The target was a MoaD/ThiS family protein from a Deltaproteobacteria bacterium, with the sequence: MWRSSWPTMTRSRKVKVKIKFFAGLRKFSPDGDGFGELSIEDDSTVADILKALKVPPEKPSIILINGVHGDRDSSINDGDTISVFPPVAGG

The starting binder was an antibody Fv: VH: QVQLQESGPGLVAPSQSLSITCTVSGFSLTSSNINWVRQPPGKGLEWLGMIIIGGRTYYNSALKSRLSISKDNSKSQVFLKMNSLHTDDTARYYCARMDVKDEMYWGQGTTLTVSS VL: DIVLTQSPASLSASVGETVTITCRASGNIVIPLAWYQQKQGKSPQLLVYYTNNLADGVPSRFSGSGSGTQYSLKINSLQPDDFGSYYCQHQLKVPYTFGGGTKLEIK

The predicted pose of the binder on its target:
Amino acid sequence: MWRSSWPTMTRSRKVKVKIKFFAGLRKFSPDGDGFGELSIEDDSTVADILKALKVPPEKPSIILINGVHGDRDSSINDGDTISVFPPVAGG
Amino acid sequence: QVQLQESGPGLVAPSQSLSITCTVSGFSLTSSNINWVRQPPGKGLEWLGMIIIGGRTYYNSALKSRLSISKDNSKSQVFLKMNSLHTDDTARYYCARMDVKDEMYWGQGTTLTVSS
Amino acid sequence: DIVLTQSPASLSASVGETVTITCRASGNIVIPLAWYQQKQGKSPQLLVYYTNNLADGVPSRFSGSGSGTQYSLKINSLQPDDFGSYYCQHQLKVPYTFGGGTKLEIK
Repeated sequence: MWRSSWPTMTRSRKVKVKIKFFAGLRKFSPDGDGFGELSIEDDSTVADILKALKVPPEKPSIILINGVHGDRDSSINDGDTISVFPPVAGG
Repeated sequence: QVQLQESGPGLVAPSQSLSITCTVSGFSLTSSNINWVRQPPGKGLEWLGMIIIGGRTYYNSALKSRLSISKDNSKSQVFLKMNSLHTDDTARYYCARMDVKDEMYWGQGTTLTVSS
Repeated sequence: DIVLTQSPASLSASVGETVTITCRASGNIVIPLAWYQQKQGKSPQLLVYYTNNLADGVPSRFSGSGSGTQYSLKINSLQPDDFGSYYCQHQLKVPYTFGGGTKLEIK
């Protein structure tokens, strides 16, 4: 009898997000090409993703989630695409 | 071999509603976003909206009040609905897969004519 | 919304010539930009993504470049198969708008 057939309360769920880094931030992507997928806890924020990828906190300036303005405190949903840009001139 | 096929009514009267189905194969709707784009005869491309992997939708603000996008992952289908049609909505309608690198793979499109 | 202004709107050229098509973005935002080719009666086909990356199977005579608000598609040594319409598209923020298009015709 397999006891794992009982409902088990999990502490957290993983979600998959797509990440895009632009300009000089491209090196922080998982493969260094500016793109990637990341599994992270479902209660994560953009800041948590940036920390996991070791992005210096001062480098990002513009954050978009699915093409809509976001910020470091924005929540993450499964299948979200996060776009991260450095400071831009005249901005 | 990624494929997207649009299927729609072809001809619709003004003030009625449009419903177009995009059937996909060669990839899963759980791994890719789907965009909708239209092109009026002899004119350019207009982005209509998208549905992302998790089911959230985003729309062109000029058309938002009339558009609805939904999907059924198990049937590999994405649906575009547009209400209150007028002749300016005459166009070829495309669905397109957007992968992680923003490469878009287009269906063949289906023509909608809005005419009485 | 970000407006993309393509120029020229139409262009006549001969096989073997080199042409350049431009796409100017409104404002001063750095944008990810794609280029598409559309033959008469066909769906658009991706040529370039992310400003300067060629899509799989696209000949190396195509190249994309640009930054900031100015972007270009260059086609070296035009071939008969290259005639058609070309569109730029940004993928920075919704709506993911397209340029007005450039029709490339044989001279």

Residues are numbered sequentially along each chain, with HC and LC marking the antibody's heavy and light chains. All structures and outcomes described here were predicted by computation, and none was tested by experiment.

The site spanned several target strands and adjoining loops. The LC covered a hydrophobic surface that included target Phe22, Phe35, Leu64, Phe85 and Val88, while the third HC loop met target Lys18, Lys20 and Phe35. The second HC loop and third LC loop held the target segment from Asn66 to Val68. Each round modified the best design so far, termed the working design, and was judged against it.

In the first round, replacement of HC valine 100 with isoleucine was predicted to boost binding. Valine had rested against target Lys18; isoleucine kept that contact and also reached Phe35. Its extra carbon probably improved hydrophobic packing, and Ile100 entered the working design.

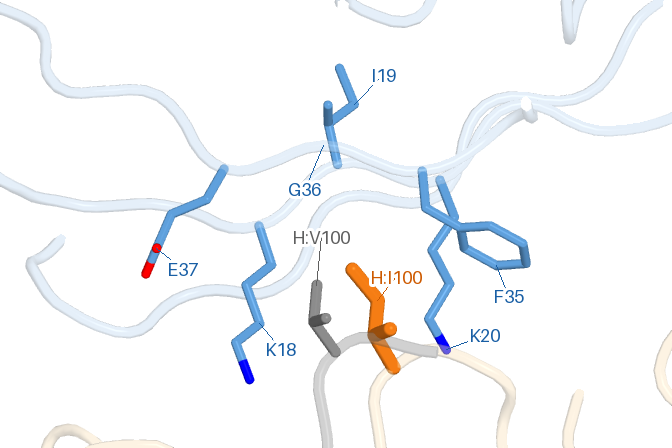
HC valine 100 to isoleucine, with the old side chain gray, the new one orange, and target residues including Lys18, Lys20 and Phe35 blue. The close-ups each come from a single predicted structure, whose polar contacts are dashed; the text counts only contacts that most of the models share.

HC isoleucine 53 to tyrosine scored far below the working design. Isoleucine had lain against target Lys18 and Gly79, whereas the variant could not be placed reliably on the target. The aromatic ring may have been too large for this space, and isoleucine was retained.

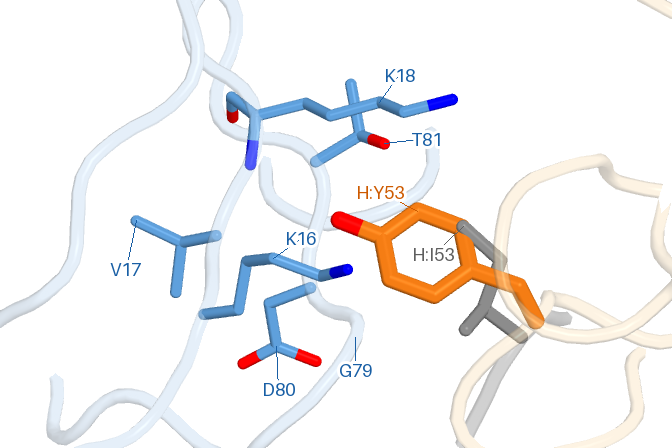
HC isoleucine 53 to tyrosine, near target Lys18, Gly79 and Asp80.

With HC tyrosine 58 to asparagine, predicted binding was reduced. Tyrosine had hydrogen-bonded to target Asn66 and packed against both Asn66 and Val68, but the shorter asparagine only grazed them. A new salt bridge between HC Arg56 and target Asp80 apparently did not compensate, so the replacement was dropped.

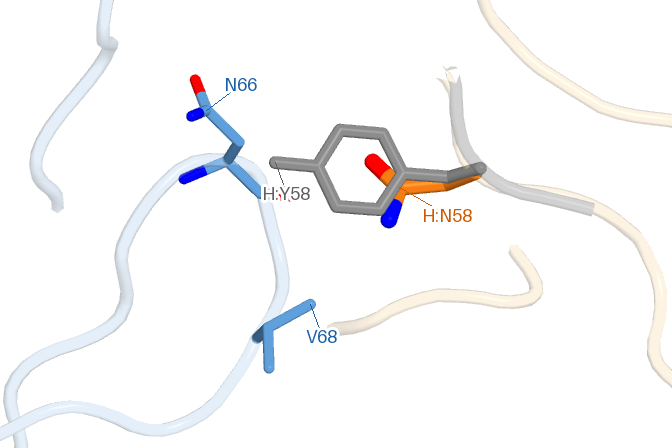
HC tyrosine 58 to asparagine, beside target Asn66 and Val68.

The next round, HC aspartate 102 to glutamate, was inferior by the score. Either acid formed a salt bridge with target Lys20, but the variant lost the contact between HC Ile53 and target Lys18. Accommodating the longer side chain may have shifted the neighbouring loops. Aspartate stayed.

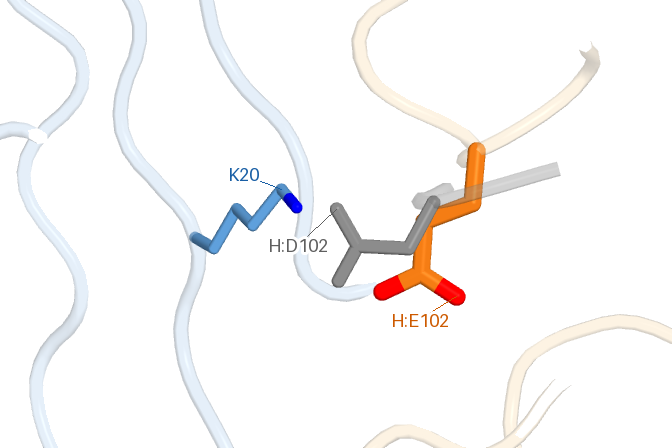
HC aspartate 102 to glutamate, with target Lys20.

LC tyrosine 50 to phenylalanine was predicted to be harmful and was not kept. Both rings lay against target Phe22 and Phe35, so the contacts did not explain why removing the hydroxyl mattered.

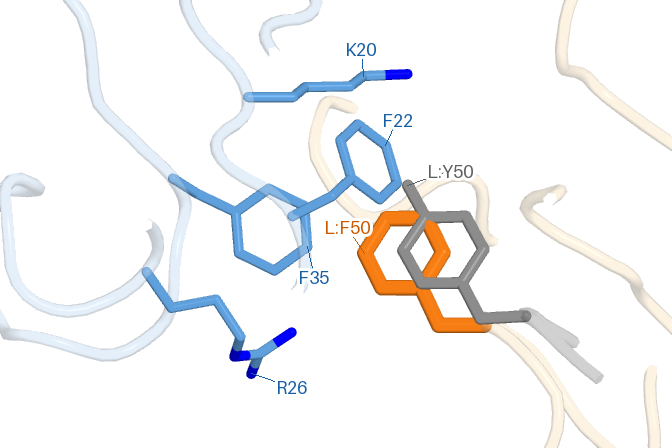
LC tyrosine 50 to phenylalanine, among target Lys20, Phe22, Arg26 and Phe35.

Changing HC serine 32 to arginine was predicted to diminish binding greatly. Serine had only brushed target Lys18, and no dependable complex emerged with arginine. A long cationic side chain beside a lysine could cause both crowding and repulsion. The working design kept serine.

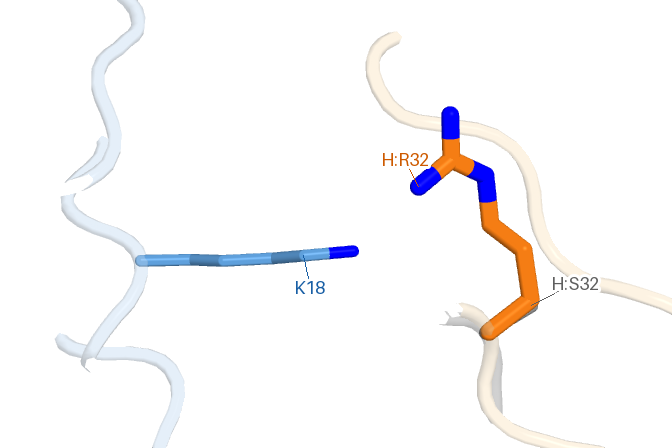
HC serine 32 to arginine, laid onto the earlier design's pose beside target Lys18.

LC asparagine 28 to tyrosine scored below the working design and was set aside. Neither residue engaged the target consistently. Elsewhere, LC Ile29 gained contact with target Val88 while HC Ile53 parted from target Lys18, suggesting an indirect effect on how the antibody was seated.

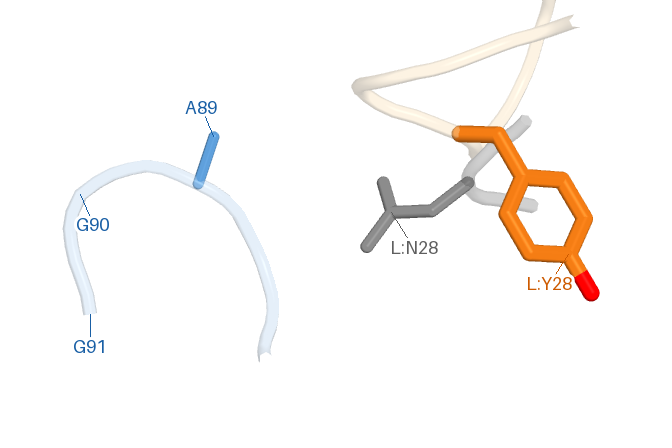
LC asparagine 28 to tyrosine, with target Ala89, Gly90 and Gly91.

A further round changed HC tyrosine 58 to arginine, which reduced predicted binding. Arginine still contacted target Val68 and hydrogen-bonded to the backbone of Asn66, but lacked tyrosine's packing against Asn66. HC Arg56 also gained a contact with target Asn77 and a salt bridge with Asp80. These interactions seemed a poor substitute for the flat aromatic ring, and tyrosine remained.

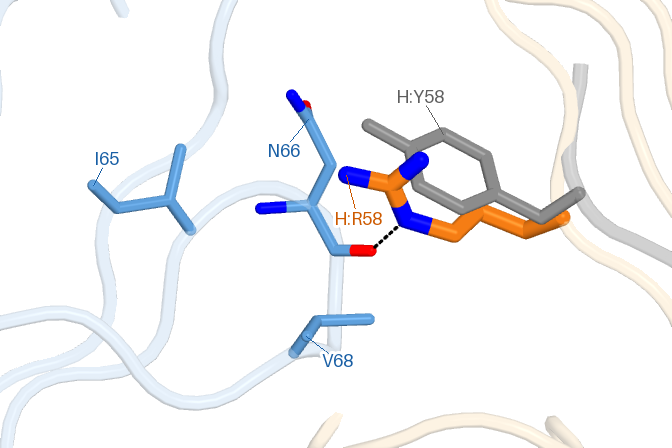
HC tyrosine 58 to arginine, near target Ile65, Asn66 and Val68.

HC isoleucine 100 to threonine was far inferior by the score. Where isoleucine had spanned target Lys18 and Phe35, the variant had no well-defined binding mode and was discarded. Because threonine is close in size and shape to the original valine, its polarity was a likely cause, beyond its shorter reach.

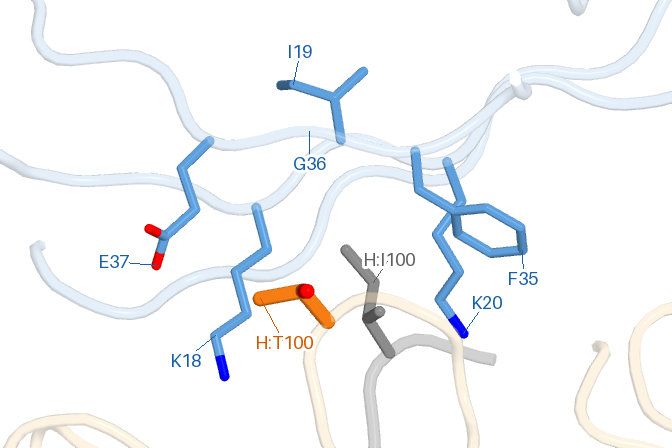
HC isoleucine 100 to threonine, near target Lys18, Lys20 and Phe35.

HC tyrosine 58 to glycine and LC tyrosine 50 to phenylalanine, made together, were predicted to be very harmful. The tyrosines had contacted target Asn66 and Val68, and Phe22 and Phe35, respectively; the variant's placement was uncertain. The LC replacement alone had cost less, suggesting that removal of the HC side chain added to the damage, although glycine was never tried alone. Neither was kept.

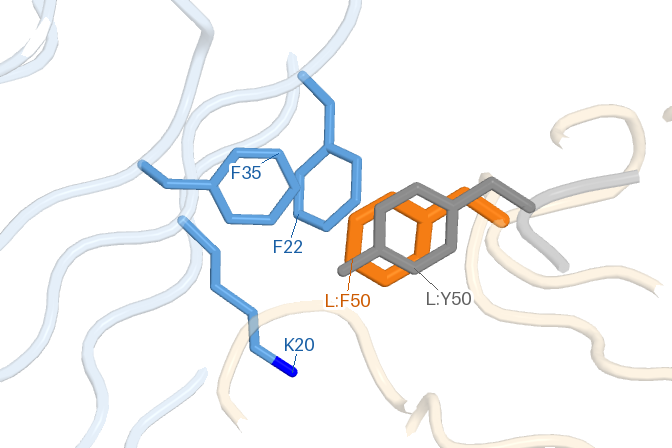
LC tyrosine 50 to phenylalanine, with target Lys20, Phe22 and Phe35.

After the replacement of HC isoleucine 53 with threonine, predicted binding was essentially unchanged. Threonine made only glancing contact with target Lys18 and Gly79, against which isoleucine had packed. Taken with the tyrosine result, this implied that excess bulk mattered more here than lost packing. With nothing gained, isoleucine stayed.

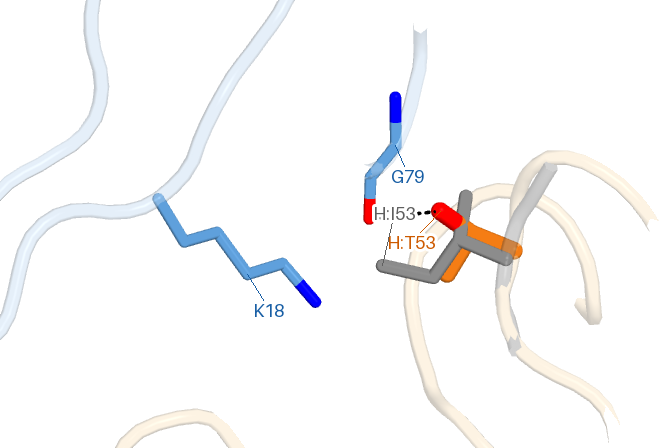
HC isoleucine 53 to threonine, beside target Lys18 and Gly79.

LC leucine 92 to phenylalanine scored above the working design. Phenylalanine preserved leucine's contacts with target Leu64 and Phe85 and extended to Ile62. The broader ring presumably covered more of this nonpolar strand surface, and it was carried forward alongside HC Ile100.

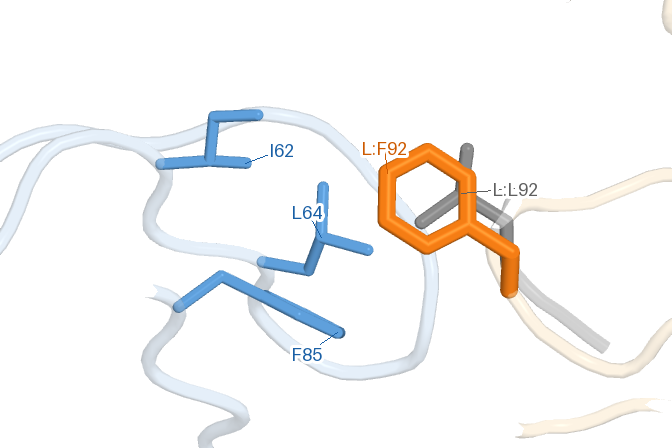
LC leucine 92 to phenylalanine, with target Ile62, Leu64 and Phe85.

HC isoleucine 100 to aspartate was predicted to diminish binding sharply and was rejected. Aspartate still touched target Lys18, but formed no salt bridge with it and lost Phe35. A salt bridge gained between HC Lys101 and target Asp33 did not rescue the variant. As with threonine, the position appeared to need a hydrophobic group, probably to meet the aromatic ring and the aliphatic stem of the lysine.

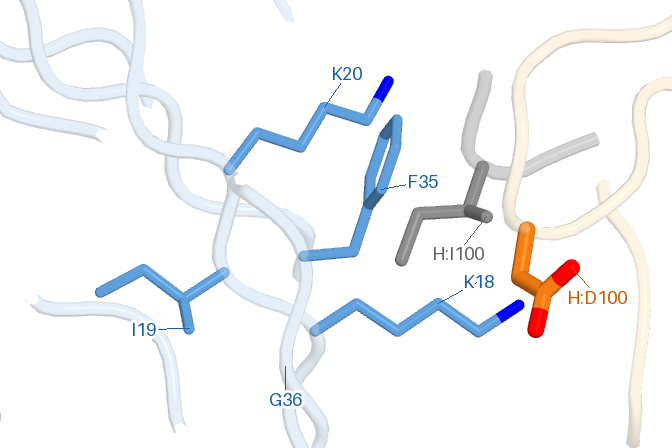
HC isoleucine 100 to aspartate, near target Lys18, Lys20 and Phe35.

The round that took HC isoleucine 52 to lysine scored far below the working design. Isoleucine had leaned on target Asn66, while the lysine variant yielded no trustworthy arrangement. A long, charged side chain may have been difficult to bury there, and isoleucine was retained.

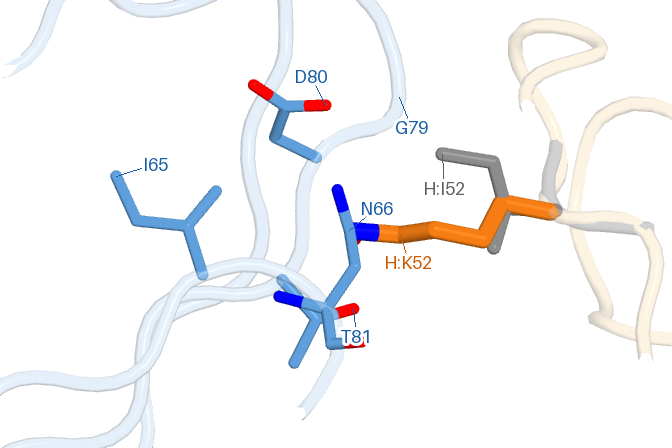
HC isoleucine 52 to lysine, laid onto the earlier design's pose near target Asn66, Gly79 and Asp80.

LC valine 30 to phenylalanine was combined with LC valine 94 to leucine, and predicted binding improved. Phe30 kept valine's contacts with target Phe85 and Val88 and added Ile62. Leu94, like its predecessor, sat against target Gly67 and shared a backbone-to-backbone hydrogen bond with it. Wider hydrophobic coverage was a plausible explanation, but the contributions of the two replacements could not be separated. Both were adopted.

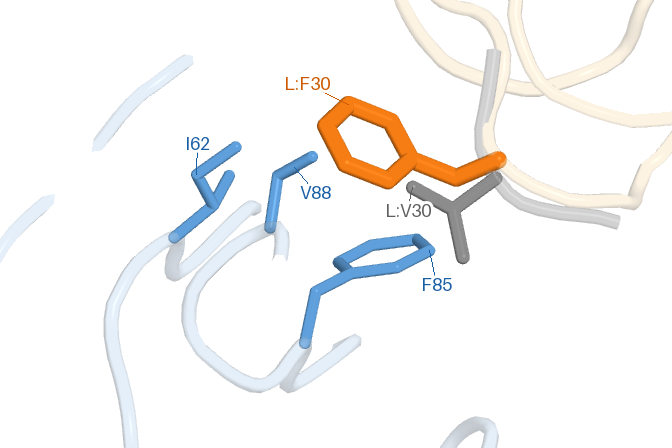
LC valine 30 to phenylalanine, with target Ile62, Phe85 and Val88.

The best design overall thus carried HC Ile100 with LC Phe30, Phe92 and Leu94. It was far superior to the starting antibody by the score, and its interface was predicted with confidence. Its sequence was: VH: QVQLQESGPGLVAPSQSLSITCTVSGFSLTSSNINWVRQPPGKGLEWLGMIIIGGRTYYNSALKSRLSISKDNSKSQVFLKMNSLHTDDTARYYCARMDIKDEMYWGQGTTLTVSS VL: DIVLTQSPASLSASVGETVTITCRASGNIFIPLAWYQQKQGKSPQLLVYYTNNLADGVPSRFSGSGSGTQYSLKINSLQPDDFGSYYCQHQFKLPYTFGGGTKLEIK

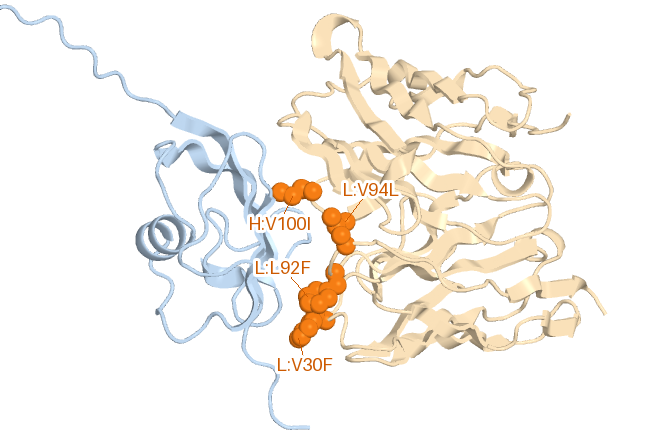
The whole final complex, with the target pale blue, the binder pale orange, and side chains that differ from the start as orange spheres.

Taken together, the predictions favored fuller hydrophobic coverage of the target's strands. This meant isoleucine at HC 100 against target Lys18, Lys20 and Phe35, and phenylalanine at LC 92 over target Ile62, Leu64 and Phe85. LC Phe30 and Leu94 were favored as a pair, with the backbone hydrogen bond to target Gly67 intact. Tyrosine was preferred at HC 58, against target Asn66 and Val68, and at LC 50, against target Phe22 and Phe35. Isoleucine suited HC 52 beside target Asn66, and the shorter acid, aspartate, suited HC 102 opposite target Lys20.

The predictions disfavored polar or acidic residues at HC 100, long cationic residues at HC 32 and 52, loss of the ring at HC 58, and a bulky tyrosine at LC 28 or at HC 53, where the smaller threonine was tolerated. In no round did a salt bridge gained elsewhere make up for lost packing at HC 58 or 100.